Changing a helical minibinder against a 5'-nucleotidase

The starting design is a 63-residue minibinder whose two helices, joined by a loop, both lie against the target, a 5'-nucleotidase from Megamonas. All structures and effects on binding described here come from computation, and none has been measured.

Target sequence: MKAGNSEFMLKAVIFDFDGTIGDTLKLVIESIREAVSPFMDRELSDDEIADTFGPIEEGSILKFVDEKDYEEACKLLYDAYARLHKEITPKPFTGVVDLIKYLKSKNLIVILATGKGAKTCEISLKQYQMENLFDKIKTGSIKGGIKPQMMQEVIDEYKLSADEVIYIGDAPTDIDAARQVGVKIASVLYGTRIEEEAVKAKNPDAICYSIEDVKKYLTSLI

Starting design: SIAEELREYLEENLVYLRAALKQAQEQLARGEGLPPETTREIIARYKAQIADTEGLLAKLKRN

Computed backbone of the complex, before any changes:
Amino acid sequence: MKAGNSEFMLKAVIFDFDGTIGDTLKLVIESIREAVSPFMDRELSDDEIADTFGPIEEGSILKFVDEKDYEEACKLLYDAYARLHKEITPKPFTGVVDLIKYLKSKNLIVILATGKGAKTCEISLKQYQMENLFDKIKTGSIKGGIKPQMMQEVIDEYKLSADEVIYIGDAPTDIDAARQVGVKIASVLYGTRIEEEAVKAKNPDAICYSIEDVKKYLTSLI
Amino acid sequence: SIAEELREYLEENLVYLRAALKQAQEQLARGEGLPPETTREIIARYKAQIADTEGLLAKLKRN
């Protein structure tokens, strides 16, 4: 038994998707590139595309194309995303599905909270055969909001306290979001785009270099 | 439609972003919460997100 500061035990784990469940950065970049290229008269760099990430992938599309082309570009996005998923990242990070099943076996609530749009998230979950693995899924759709709001909604919906919840994500901004809400964070550094120095500088509750590190840390909080 | 869904999403996010910005500005003014330099970085990020969201909404509302 952990005899920590408050006798509060971990009750909910919130996973990010990109860079946490799947190594999907290249997939997102290439899918957006394919979606917008027919409407542009120049090539885009990876950084130009990545710099548009914010609300959802559909928001990135709108930053490159006019409203009149937007619906067509989004359809191209979904087609490219589904096809390229099989080529670029056909499986989630090794061990993540088993980790989630383990956490659920310990009666923890397991939530996905991602800045992805609902449709790209659905495609990814189908590709990874994870459609029914989470107790709740929050996306960057009209009901998803931004990450601090998503975390607060989990606390409110399940009648938890913030110290009973942990967020698992790879981005330095996830640390800021978790702290604004008072939620613990374990930062993961096993994906393609690693900002290790920036993550360390923000002093998350844990830094995990593998799914096994995540399991070990979370088990210590049960 | 996809455009209507994005518009609704951005409108809701803008409400949340503005509330989050105000809260961070109040925390900075009171010297509460996170270190001042971190809070200033968060404020700058929310301001940028608000401006970006407003720009996208203007694009979607134009006819």

On the binder's first helix, Ile2, Ala3 and Leu6 gather around target Tyr70, while Tyr9 lies against the target loops that carry Pro55 and Ile142. The binder's connecting loop rests Leu34 on target Arg179. Its second helix brings Ile42, Arg45 and Tyr46 to the surface around target Asp176 and Gln180, then sets Leu56, Lys59 and Leu60 against target Leu62. Each design below is made from the best one so far, called the parent sequence, and compared with it.

1. With L17D, L34Q, L56W and K59N, is the design predicted to bind more strongly or more weakly than the parent sequence? Neither; it comes out about the same. The binder gives up the contacts of Leu17 with target Ile146 and of Leu34 with target Arg179, along with the hydrogen bonds from Lys59 to the target backbone. Its new Trp56 meets target Asp51, Thr52 and Lys63. The binder also sits differently, so the tie says little about what those contacts are worth in the original arrangement. The parent sequence stays.

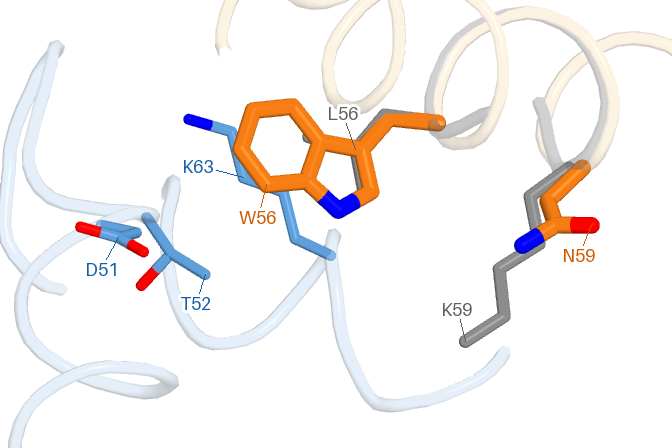
L56W and K59N are shown near target Asp51, Thr52 and Lys63, with the old binder laid onto the new pose, old side chains gray, new ones orange and target residues blue. Throughout, dashed lines are the polar contacts of just the one model drawn; the description keeps to bonds found in a majority of the models.

2. Do L6D, R7F, Y46E and L56V add up to a gain, a loss or no difference in predicted binding? A loss. In the parent sequence, binder Leu6 nestles among target Ile56, Gly59, Leu62 and Tyr70, and binder Tyr46 hydrogen-bonds to target Gln180. The variant cannot be placed reliably, so its contacts are unknown. A charged aspartate in that greasy patch is a plausible cause, but any of the changes could contribute, and none is kept.

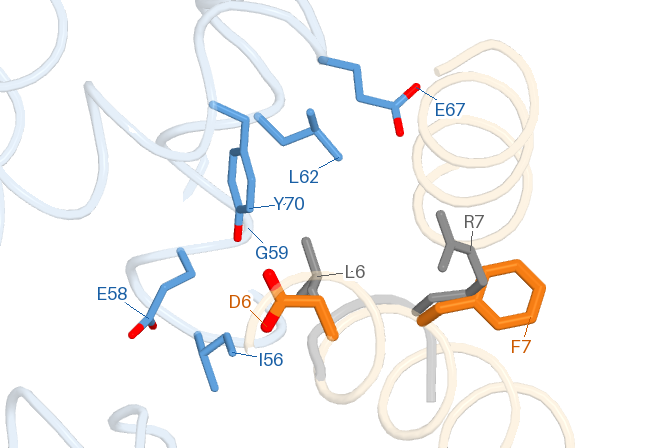
L6D and R7F are shown near target Ile56, Leu62, Glu67 and Tyr70, with the variant laid onto the earlier design's pose.

3. What happens to predicted affinity when A24M is introduced? It rises. Alanine at this spot on the binder's first helix makes no lasting contact, whereas the longer, flexible methionine reaches target Gln180. Binder Arg45 also no longer sits close to the like charge of target Lys202. Added packing probably helps, perhaps together with eased repulsion, and A24M joins the parent sequence.

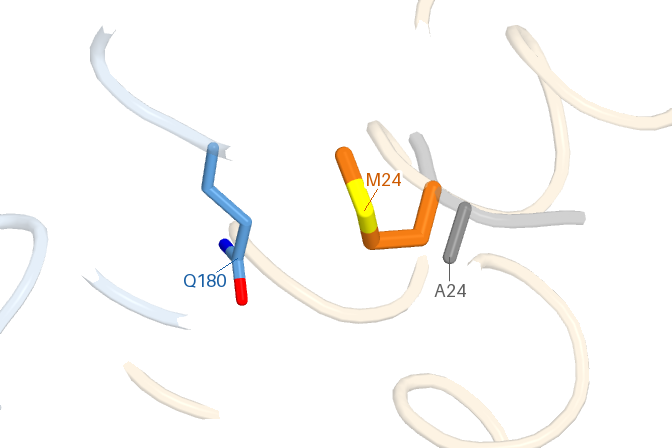
A24M is shown beside target Gln180.

4. Should we expect a stronger or a weaker binder from I2L with R45Q? A stronger one. Binder Ile2 lies against target Tyr70, Glu71 and Cys74, and leucine keeps only Glu71. On the second helix, glutamine replaces the arginine's salt bridge to target Asp176 with a hydrogen bond and lets go of target Thr173. Elsewhere, binder Glu5 gains a salt bridge to target Lys119, which may offset these losses. Neither change can be credited alone, and both are carried forward.

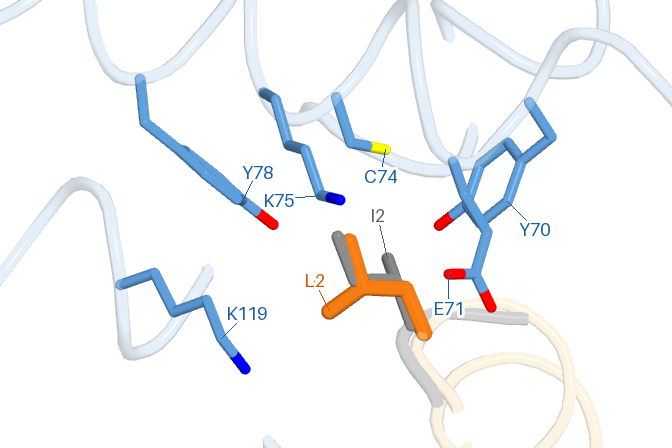
I2L is shown with target Tyr70, Glu71, Cys74 and Lys119.

5. Would you call I42Q a gain, a loss or neutral for modelled binding? A loss. Binder Ile42 fits against target Asp176 and Gln180, which glutamine only grazes, and binder Tyr46 loses its contact with target Ile146. Polar neighbours might seem to invite a polar side chain, but this position appears to need nonpolar bulk against their carbon atoms. The change is dropped.

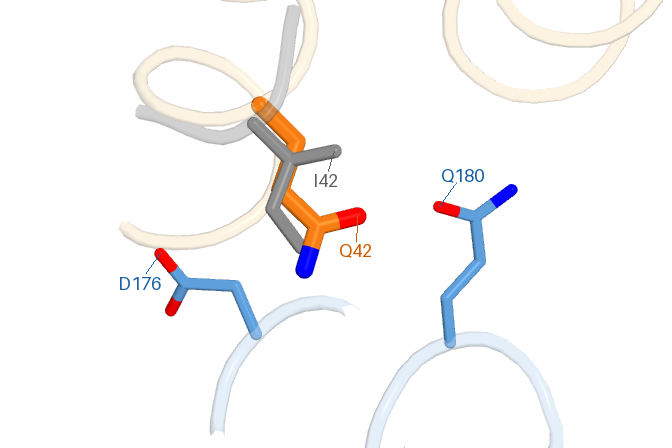
I42Q is shown beside target Asp176 and Gln180.

6. Where does computed affinity go with Y9F and L56W? It falls sharply. In the parent sequence, binder Tyr9 spans target Pro55, Ile56 and the loop from Gly140 to Ile142, while binder Leu56 touches target Pro55, Leu62 and Lys63. No trustworthy arrangement emerges for the variant. The missing hydroxyl may matter, or the bulky tryptophan, seen earlier in a differently seated binder, may not fit here. The parent sequence stands.

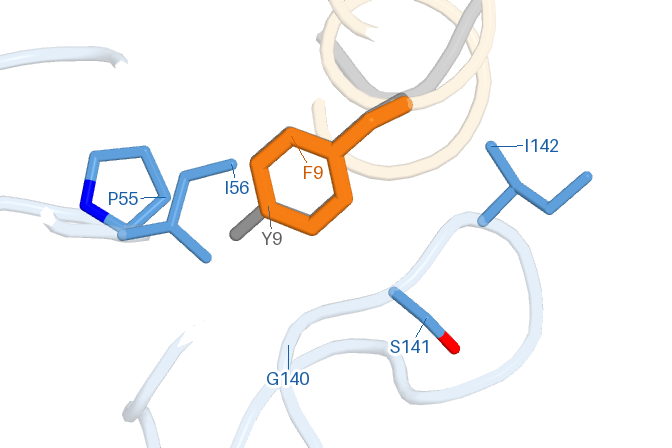
Y9F is shown with target Pro55, Ile56, Gly140, Ser141 and Ile142.

7. Which better describes the prediction for L6F, L10M, L60H and K61S together, stronger binding or weaker? Much weaker. Binder Leu6 and Leu60 both lean on target Leu62 in the parent sequence, while binder Leu10 and Lys61 only skim the target. Disturbing that shared patch from both helices could be costly, but the variant's placement is too uncertain to show it. All four changes are set aside.

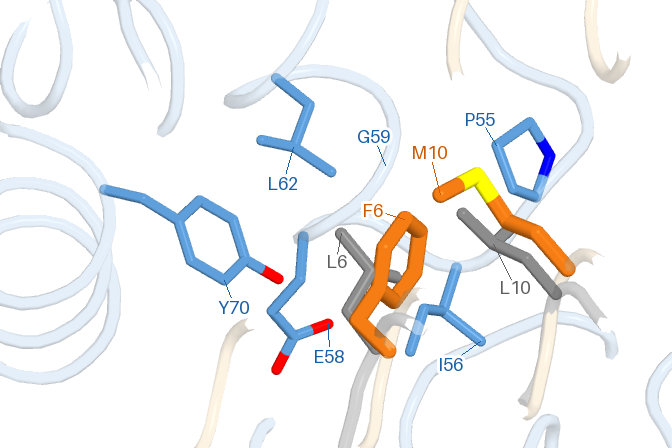
L6F and L10M are shown with target Pro55, Ile56, Leu62 and Tyr70.

8. Is T38W a gain, a loss or neutral for predicted binding? A gain. Threonine, early in the binder's second helix, hardly reaches target Asp176. Tryptophan hydrogen-bonds to that residue and spreads against target Ile175, Arg179 and Lys202. Its broad ring probably suits their aliphatic portions, and its ring NH offers a partner for an acid. T38W enters the parent sequence.

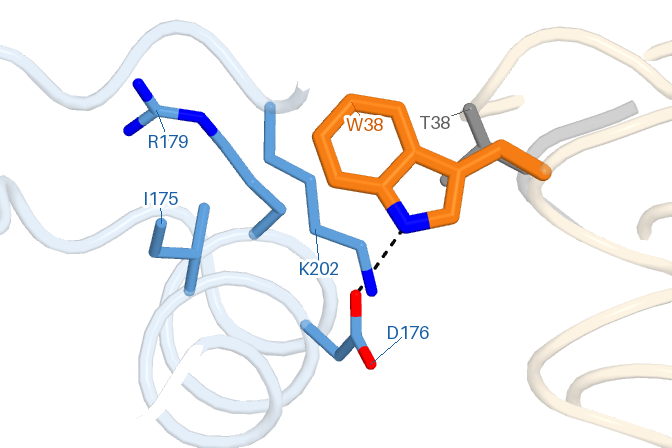
T38W is shown with target Ile175, Asp176, Arg179 and Lys202.

9. What does L34I do to modelled affinity? It lowers it greatly. Leucine in the binder's loop rests on target Arg179, and isoleucine only brushes it. Branching nearer the backbone may alter the side chain's reach or the loop's shape, though the contacts alone do not explain so large a drop. Leucine stays.

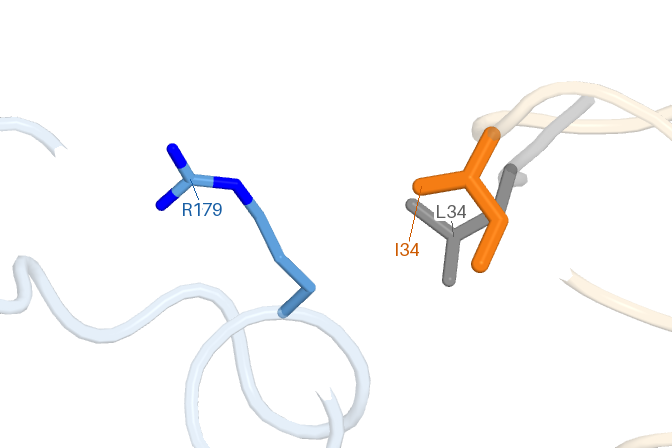
L34I is shown beside target Arg179.

10. Are L2M, L6F, L17H and N63D expected to make a stronger binder or a weaker one? Neither; the design is roughly equivalent. Binder Met2 reaches target Tyr70, Glu71 and Lys75, and binder Phe6 adds target Glu58 and Gly59 to the leucine's partners. Histidine keeps the contact with target Ile146. Against that, binder Asp63 lacks the asparagine's hydrogen bond to target Glu67, and binder Ala3 leaves target Tyr70. These effects may cancel, and the parent sequence is unchanged.

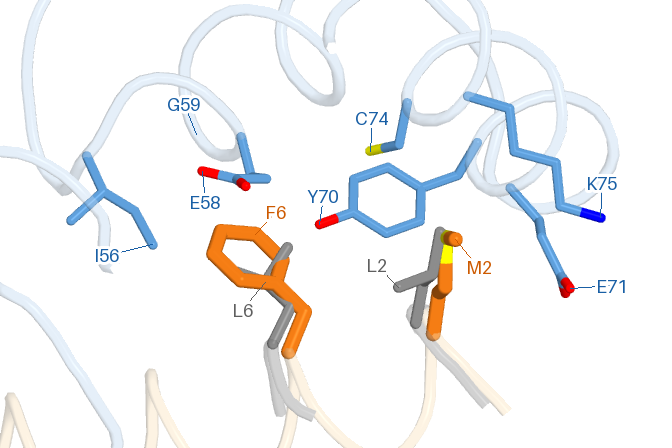
L6F and L2M are shown with target Ile56, Glu58, Gly59, Tyr70, Glu71 and Lys75.

11. Do L2A, N13S, W38D and A51E bring a computed gain, a loss or neither? A large loss. Binder Asp38 keeps none of the tryptophan's contacts and puts a negative charge where the ring met target Asp176, making it the likeliest cause, though not an isolated one. Binder Ala2 touches target Tyr70 instead of Glu71, the serine loses the asparagine's faint contacts, and binder position 51 remains off the interface. Nothing is carried forward.

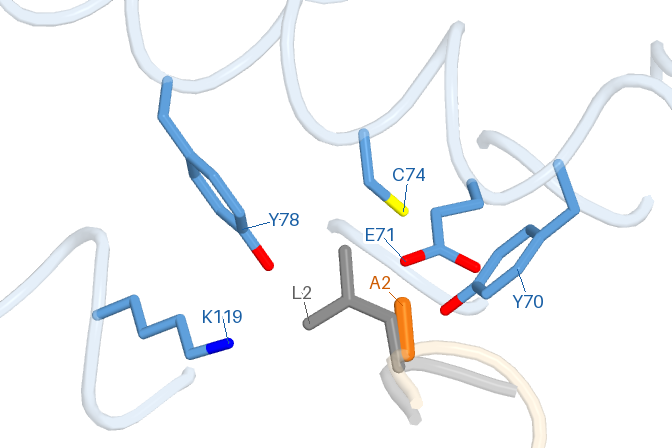
L2A is shown with target Tyr70, Glu71, Cys74, Tyr78 and Lys119.

12. How does predicted affinity respond to N13S with I42L? It falls. Binder Leu42 holds target Asp176 but not Gln180, and binder Ser13 retains only a light touch on target Ile146. Among other shifts, binder Trp38 loses target Ile175 and its hydrogen bond to target Asp176, while binder Tyr9 picks up target Gly145. These mixed movements do not reveal which change is responsible, and the pair is not adopted.

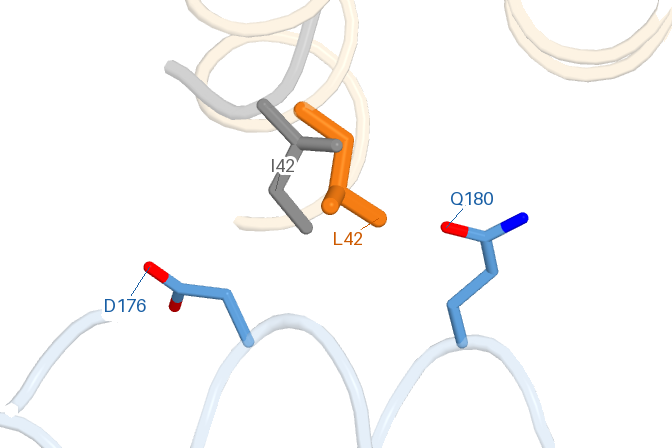
I42L is shown beside target Asp176 and Gln180.

13. Is the design with L2M and Y9Q modelled as a stronger binder or a weaker one? A far weaker one. Binder Gln9 keeps target Ser141 and Ile142 but loses Pro55, Ile56 and Gly140, and binder Leu6 comes away from target Ile56 and Leu62. Binder Met2 lies against target Glu71, Cys74 and Tyr78. Since L2M also appears in a design that ties, suspicion falls mainly on the loss of the aromatic ring. The parent sequence stays.

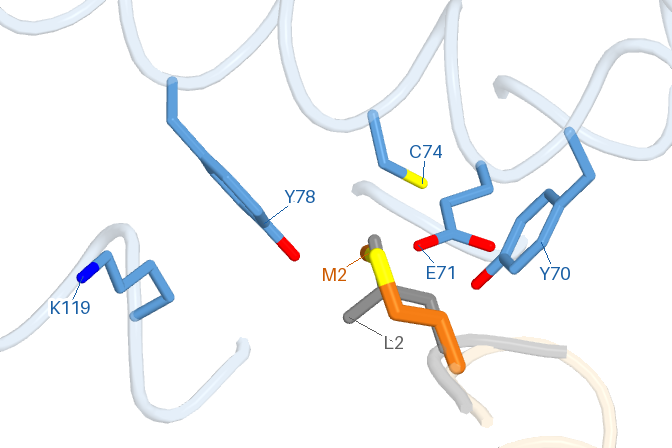
L2M is shown with target Tyr70, Glu71, Cys74, Tyr78 and Lys119.

14. Does L60S count as a gain, a loss or neutral in predicted binding? A loss. Leucine near the end of the binder's second helix covers target Leu62 and Glu67, which the small, polar serine scarcely reaches. Binder Leu2 and Leu6 find additional partners, but apparently these cannot replace the lost hydrophobic packing. Leucine is retained.

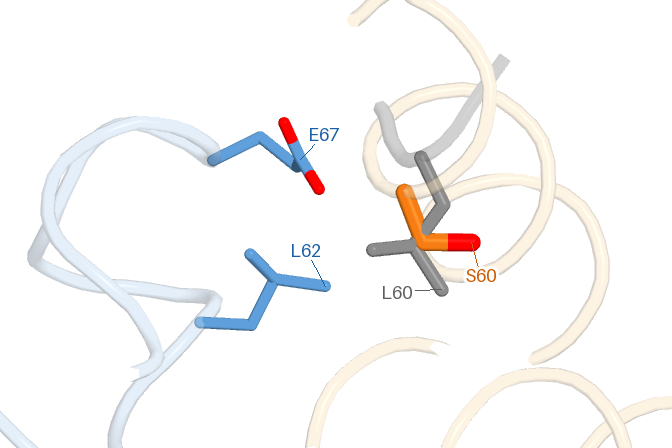
L60S is shown beside target Leu62 and Glu67.

15. What becomes of computed affinity with E12S, L17Q, Q27H and I42L? It rises. Binder Ser12 and Gln17 ease away from target Ile142 and Ile146 respectively, and binder position 27 still has no lasting contact. Binder Leu42 this time holds both target Asp176 and Gln180. New hydrogen bonds join binder Tyr9 to the backbone of target Gly145 and binder Tyr16 to target Gln180. They may outweigh the losses, which include the hold of binder Trp38 on target Ile175 and Asp176. No single change can claim the result, and all four are kept.

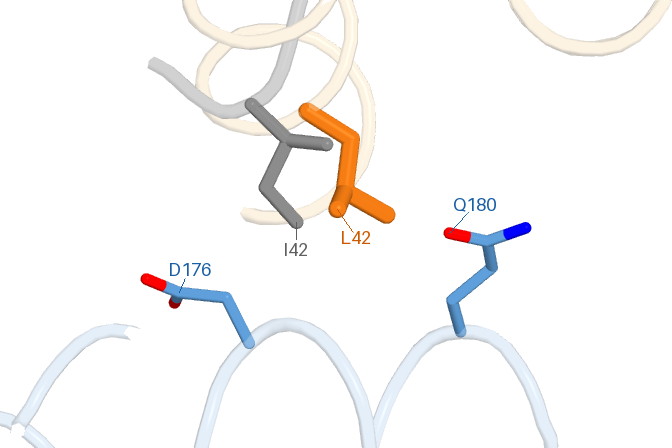
I42L is shown with target Asp176 and Gln180.

The best design overall therefore carries I2L, E12S, L17Q, A24M, Q27H, T38W, I42L and R45Q. It is predicted to bind far better than the starting design, and its interface is modelled with confidence.

Final design: SLAEELREYLESNLVYQRAALKQMQEHLARGEGLPPEWTRELIAQYKAQIADTEGLLAKLKRN

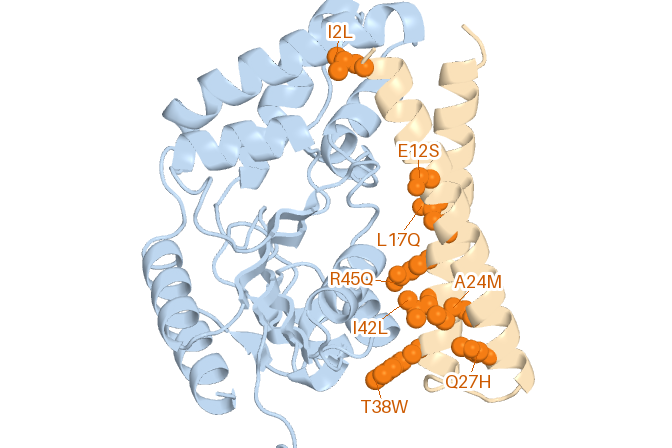
The whole final complex is shown with the target pale blue, the binder pale orange and the side chains that differ from the start as orange spheres.

What, then, does this target want from a binder? Around target Ile56, Leu62 and Tyr70, the predictions favor hydrophobic side chains, supplied by binder Leu6, Leu56 and Leu60, with a tyrosine at binder position 9 against the neighbouring loops. Salt bridges from binder Glu5 to target Lys119 and from binder Asp52 to target Lys63 border this patch.

Around target Asp176, Arg179 and Gln180, they favor sizeable, largely nonpolar side chains despite the polar surface: binder Met24, Leu34 and Trp38, with isoleucine or, depending on the accompanying changes, leucine at position 42. Binder Tyr16, Gln45 and Tyr46 supply the hydrogen bonds there.

The predictions argue most directly against isoleucine at binder position 34, glutamine at 42 and serine at 60. Less certainly, because those changes come in groups, they also discourage acids at binder positions 6, 38 and 46 and the replacement of Tyr9.